# Substitutions in a minibinder against a Chromatiaceae STAS domain

How do you cover a patch of mostly aliphatic helical surface while accommodating the serines and charged side chains beside it? That is the problem posed by this site on the sulfate transporter/antisigma-factor antagonist STAS protein from Chromatiaceae.

Target sequence: MIFHIEPQQKGHFRIVGELTFNTVPEVAEKGLALFNEAGADLRIDLREVSRTDSAGLALLIAWLRYAKKENKSLQFLNIPAQMLAIAQISSLDQILPLGEEQALDQPPLALGQDKKLTSPSNS

The 69-residue minibinder meets it with its second and third helices.

Starting binder: MKEIKEKFEKRLEELEESGIVSYENDEEKIYAVAPLLQIFFNKKNLTKEDKEILEYIRIYMFRYYLGLN

Predicted starting complex, target first:
Amino acid sequence: MIFHIEPQQKGHFRIVGELTFNTVPEVAEKGLALFNEAGADLRIDLREVSRTDSAGLALLIAWLRYAKKENKSLQFLNIPAQMLAIAQISSLDQILPLGEEQALDQPPLALGQDKKLTSPSNS
Amino acid sequence: MKEIKEKFEKRLEELEESGIVSYENDEEKIYAVAPLLQIFFNKKNLTKEDKEILEYIRIYMFRYYLGLN
Repeated sequence: MIFHIEPQQKGHFRIVGELTFNTVPEVAEKGLALFNEAGADLRIDLREVSRTDSAGLALLIAWLRYAKKENKSLQFLNIPAQMLAIAQISSLDQILPLGEEQALDQPPLALGQDKKLTSPSNS
Repeated sequence: MKEIKEKFEKRLEELEESGIVSYENDEEKIYAVAPLLQIFFNKKNLTKEDKEILEYIRIYMFRYYLGLN
């Protein structure tokens, strides 16, 4: 199995394995099926993503558009360094709702907090 | 500048028409951008023109995310 999605708790999912051109179509389909049942607050943990490419970044943006259209909130936790690097060449890392490392439950910082970055590149 | 924007837009259409990527609606169109972005990410040295195309990709993805396509 190249990937799987592990439900952690309601609205919280962990992606395990590869987010690449080869897997993203299936990940997208299975993710939407789970999100439709998950309620209004989605958290996608990417800590266990072992390989990724720009298709993975496109997936995150497609899921953000889905969440916006369905009036759900969505956050990504533990973005892989490779995916973050791809996002950074186009400055997309600054507008995605990126979380820090896997915080157990994202503190009530909410997306309204400015940029408290313990990001891979010090500000 | 307008030539670069037109190349970006045509590339999206060609990828979709050629079947390299497939989308049935605006929500899936983003996946046609991924091959272009990957090309620039893999490139060792970005030219000025490359950076301009990347800016259009950024704008496209921001508008897509915001639903402003």

Structures and changes in binding are all computed here, and none has been measured. Each design is compared with the parent sequence, meaning the best so far, which changes only when a design improves on it. Substitutions are always in the binder.

## E27I/Y31W/G67I

In helix 2, Glu27 lies against target Arg65 and forms a salt bridge with Lys69, while Tyr31 covers target Val24, Ala58, Leu59 and Ala62. Gly67, in a loop, grazes target Arg65. Once these substitutions are made, the predicted interaction is undermined. The binder cannot be placed reliably. Lost charge pairing or the bulkier indole could be responsible, but the effects are inseparable.

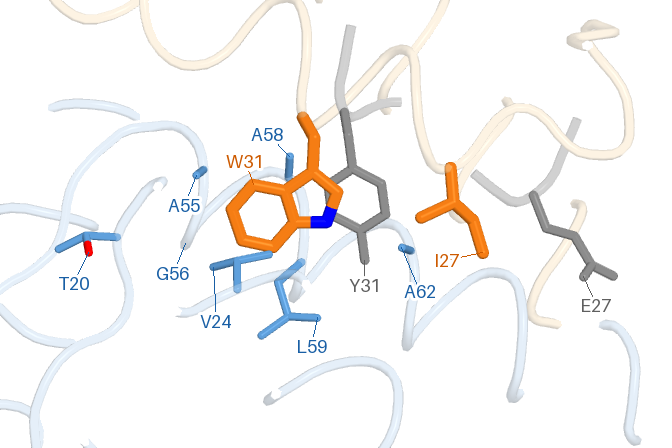
Y31W and E27I overlaid on the parent pose near target Val24, Ala58, Leu59 and Ala62, with old side chains gray, new ones orange and target residues blue. Here and below, any dashes link polar atoms that lie close in one sampled model; the description keeps to bonds found in a majority of the models.

## Q38H/R58H/N69A

Gln38 in helix 2 touches target Phe21 and hydrogen-bonds to the side chain and backbone of Ser54. Arg58 in helix 3 meets target Ser90 and Ser91, and terminal Asn69 brushes target Arg65. The modelled complex is likely far looser than with the parent sequence. Its geometry is uncertain, though histidine may fail to reproduce the glutamine's hydrogen bonds.

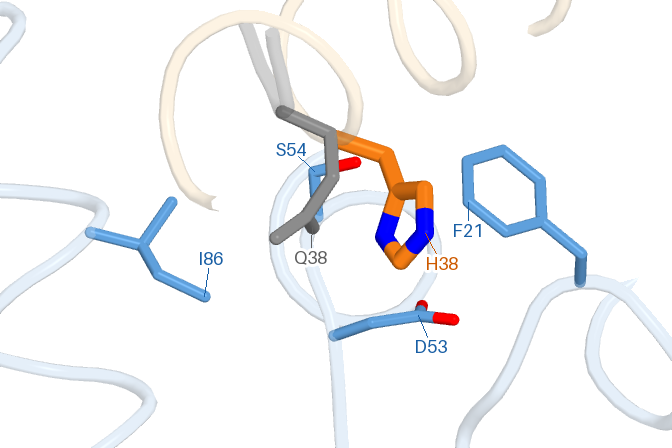
Q38H beside target Phe21, Asp53, Ser54 and Ile86.

## A34L

Ala34, in helix 2, sits against target Phe21 and Ser54, with a backbone hydrogen bond to the serine. Predicted binding strength for A34L seems far lower than for the parent sequence. No dependable arrangement emerges, and I suspect the helix approaches too closely here to fit a leucine.

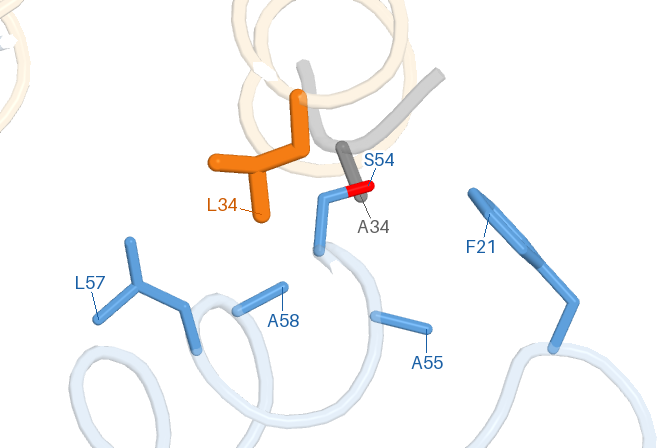
A34L among target Phe21, Ser54, Leu57 and Ala58.

## I30L

Ile30 in helix 2 rests on target Ala58 and Ile61. My read on I30L is that it probably brings a large gain in predicted affinity. Leucine keeps those partners and adds target Ala62, while binder Tyr64 releases target Ile61 and Ala62. Moving the branch away from the backbone plausibly suits both the helix and this shallow surface. I30L is carried forward.

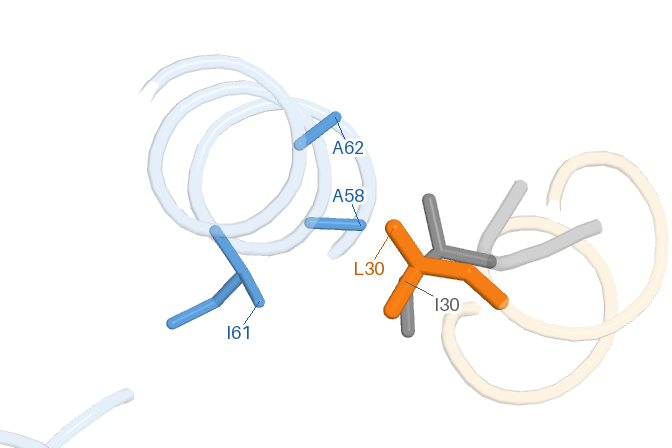
I30L against target Ala58, Ile61 and Ala62.

## P35M/L54I/M61W

Pro35 in helix 2 touches target Phe21. In helix 3, Leu54 meets target Ile89, and Met61 spans target Ile61 and Leu92. With these substitutions, the computed interaction is weakened. Met35 still reaches Phe21, but Ile54 and Trp61 find no lasting partners. The binder shifts, gaining contacts late in helix 3 and losing some along helix 2, perhaps because tryptophan cannot fit where methionine did.

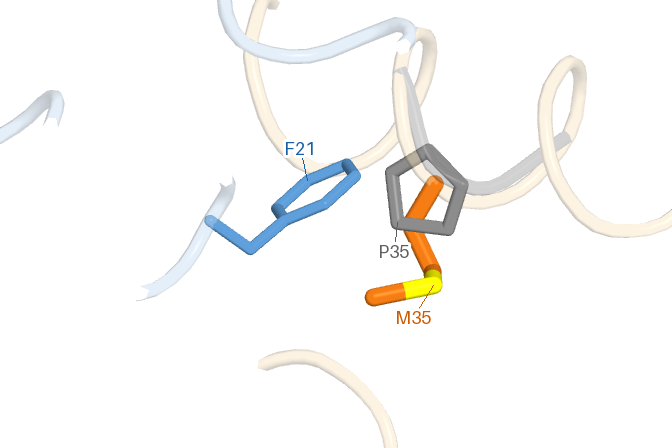
P35M next to target Phe21.

## I59T

Ile59 in helix 3 makes no consistent contact with the target. The predicted complex bearing I59T is likely much looser than the parent's. The binder's position becomes uncertain, which interface contacts do not explain. Isoleucine may support the binder's own fold.

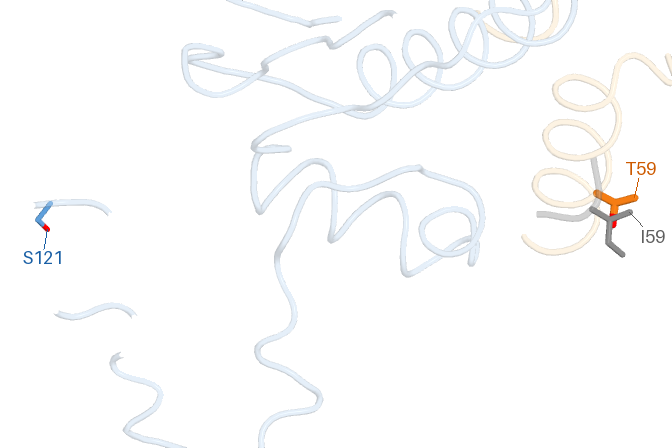
I59T with target Ser121.

## R58M

In the current parent, Arg58 lies along target Ser90, Ser91 and Leu92. Computed binding for the R58M variant seems far weaker. There is no trustworthy model to inspect, but the serine hydroxyls may favor a polar, charged partner over a thioether.

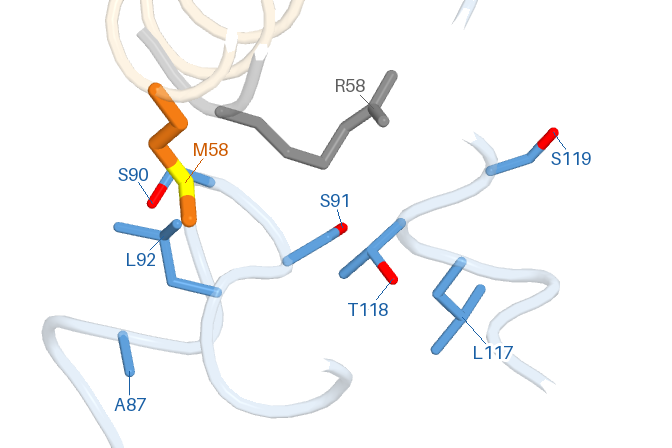
R58M overlaid on the parent pose near target Ser90, Ser91 and Leu92.

## Y64D

Tyr64, late in helix 3, leans on target Arg65 and makes a backbone hydrogen bond to it. I read Y64D as a probable large loss in predicted affinity. The docking is unresolved. Although aspartate complements arginine in charge, it presumably cannot replace the ring's broad packing surface.

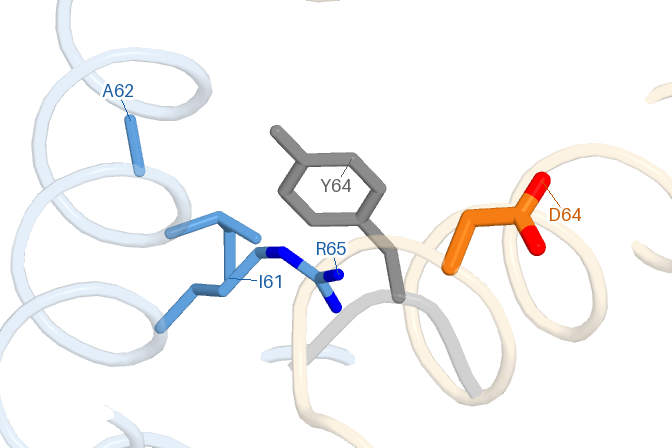
Y64D near target Ile61, Ala62 and Arg65.

## F40D

Phe40 in helix 2 only skims target Ile89. Once F40D is made, the modelled interaction is severely undermined. The binder has no well-defined placement, and so marginal a contact hardly accounts for that. A carboxylate here may disrupt packing within the binder.

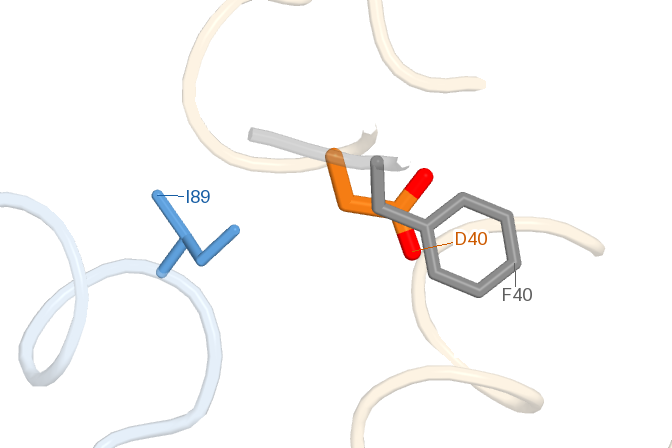
F40D superimposed on the parent pose beside target Ile89.

## F41S

Phe41 in helix 2 covers target Ala85, Ile86 and Ile89. The complex with F41S is expected to be far looser than with the parent sequence. New contacts cannot be assigned, but serine is probably too small and polar to bury this hydrophobic patch.

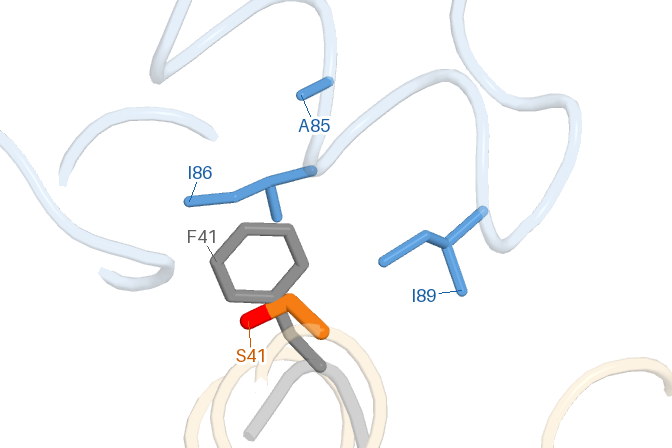
F41S facing target Ala85, Ile86 and Ile89.

## D26E/F40L/F62V

Asp26 in helix 2 has no regular target partner, Phe40 grazes target Ile89, and Phe62 in helix 3 touches target Ile95. Predicted binding strength for this variant seems higher than for the parent sequence. Glu26 forms a salt bridge with target Arg65, and Leu40 and Val62 keep their predecessors' contacts, though binder Leu30 loses target Ile61. Glutamate's longer reach is an attractive explanation, but no design isolates it. All three substitutions are carried forward.

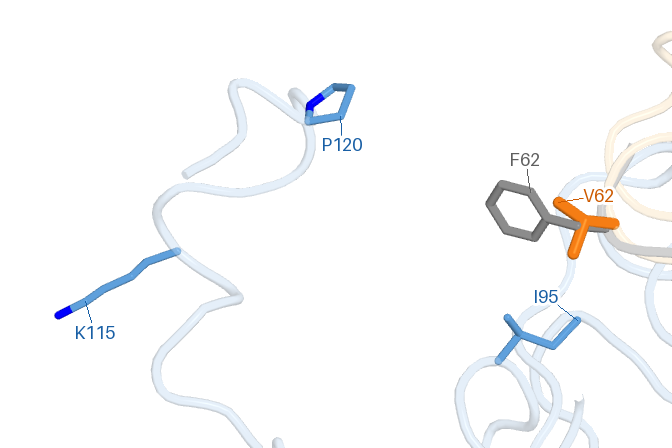
F62V with target Ile95, Lys115 and Pro120.

## Y31N/A34I/M61L

Tyr31 now contacts target Val24, Ala58 and Leu59, Ala34 abuts target Phe21 and Ser54, and Met61 meets target Ile61 and Leu92. My read is a probable steep drop in computed affinity. The binding mode is unclear. Crowding at position 34 would agree with A34L, although the other substitutions may contribute.

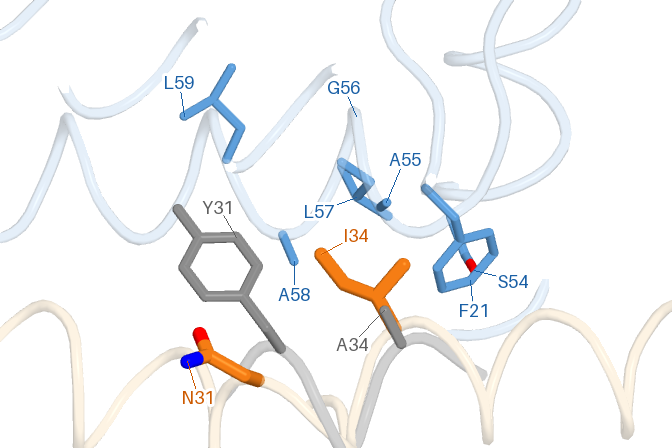
A34I and Y31N overlaid on the parent pose near target Phe21, Ser54, Ala58 and Leu59.

## L30W

Leu30 sits over target Ala58 and Ala62. With L30W in place, the predicted interaction is greatly weakened. Tryptophan touches the same alanines, and binder Tyr31 and Tyr64 even gain target Ala55 and Ile61, respectively. The contacts therefore leave the loss unexplained, though accommodating an indole may introduce strain.

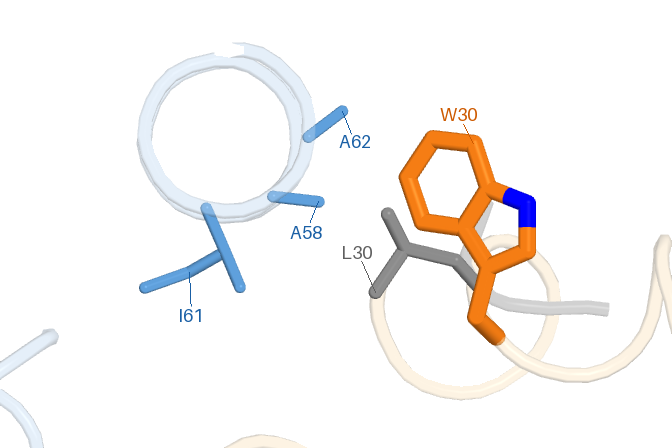
L30W over target Ala58, Ile61 and Ala62.

## P35K

Pro35 rests against target Phe21 from within helix 2. The modelled complex bearing P35K is likely tighter than the parent's. Lysine retains that contact, binder Tyr31 gains target Ala55, and binder Tyr64 regains target Ala62, while binder Gln38 leaves Phe21. Removing proline may relax the helix while lysine's methylenes still cover the ring. Any similar benefit from P35M could have been masked by its companion substitutions. P35K joins the parent sequence.

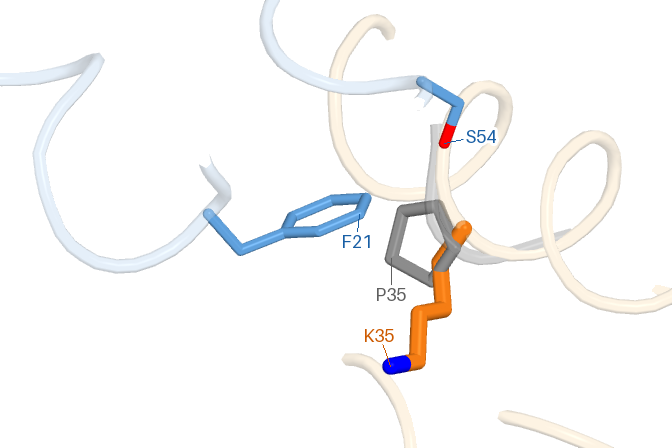
P35K beside target Phe21 and Ser54.

## L30M/F41Q/L54S

Leu30 contacts target Ala58 and Ala62, Phe41 covers target Ala85, Ile86 and Ile89, and Leu54 also meets that Ile89. Computed binding for this variant seems far weaker than for the parent sequence. Met30 trades target Ala62 for Ile61. Gln41 keeps only Ile89 of its patch and hydrogen-bonds to target Ser90, while the binder's new serine disengages. Binder Ala34 also loses its hydrogen bond to target Ser54. The added polar contact probably cannot repay these combined losses.

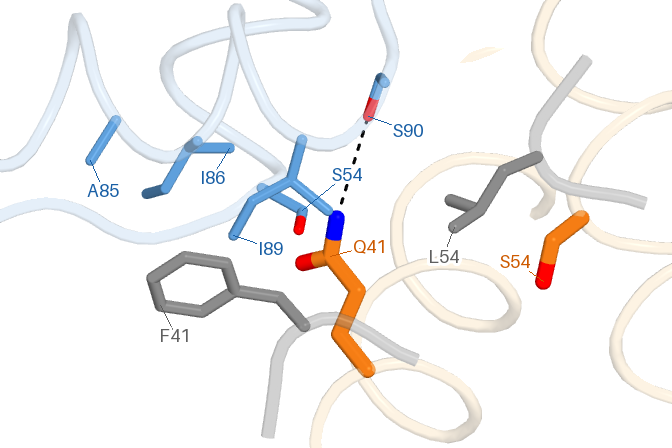
F41Q and L54S near target Ala85, Ile86, Ile89 and Ser90.

## Y31Q

Tyr31 now lies across target Val24, Ala55 and Ala58. My read on Y31Q is probably no real difference in predicted affinity. Glutamine keeps only Ala55, while binder Gln38 recovers target Phe21. The ring appears dispensable in this background, but the parent sequence retains tyrosine.

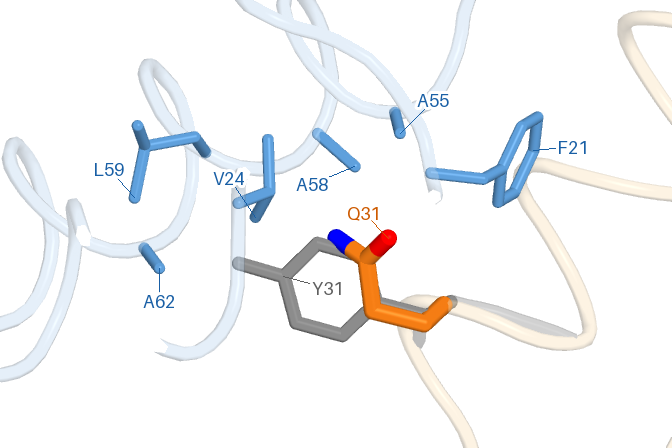
Y31Q near target Val24, Ala55 and Ala58.

## A34T

Ala34 still nestles against target Phe21 and Ser54, hydrogen-bonding to the latter through the backbone. Once A34T is made, the computed interaction is undermined. Threonine preserves these contacts and adds target Ala58. Elsewhere, binder Tyr65 gains target Arg65, but binder Tyr31 and Tyr64 lose target Ala55 and Ala62, respectively. Even modest extra bulk seems to disturb the fit, consistent with the larger penalty for leucine.

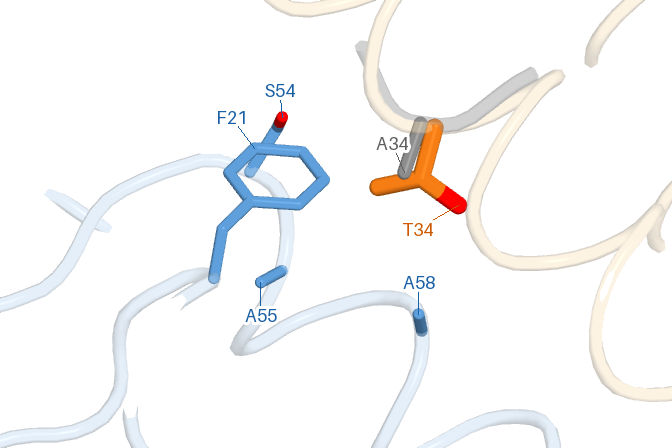
A34T among target Phe21, Ser54, Ala55 and Ala58.

## What the predictions favor at this site

The best design carries D26E/I30L/P35K/F40L/F62V. Its interface is modelled with confidence, and it is predicted to bind far better than the starting binder.

Final sequence: MKEIKEKFEKRLEELEESGIVSYENEEEKLYAVAKLLQILFNKKNLTKEDKEILEYIRIYMVRYYLGLN

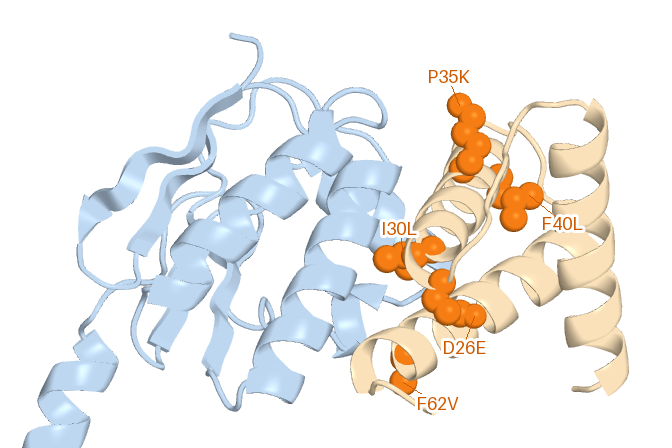
The final complex, with the target pale blue, the binder pale orange and side chains that differ from the start as orange spheres.

The predictions favor hydrophobic side chains sized to the surface. Leucine at binder position 30 suits target Ala58 and Ala62, and alanine at 34 fits against target Phe21 and Ser54. Binder Leu37, Phe41 and Leu54 gather around target Ile89, while binder Met61 covers target Ile61 and Leu92.

At the polar margins, the favored binder has Gln38 hydrogen-bonding to target Ser54, Arg58 beside target Ser91, and Tyr64 against target Arg65, possibly helped by the Glu26 salt bridge. Lysine is preferred to proline at 35, and position 31 accepts tyrosine or glutamine.

The models argue against enlarging Ala34, placing tryptophan at 30, making Phe41 small or polar, or exchanging Arg58 for methionine or Tyr64 for aspartate. They also favor keeping binder positions 40 and 59 hydrophobic, even though these make little or no contact with the target.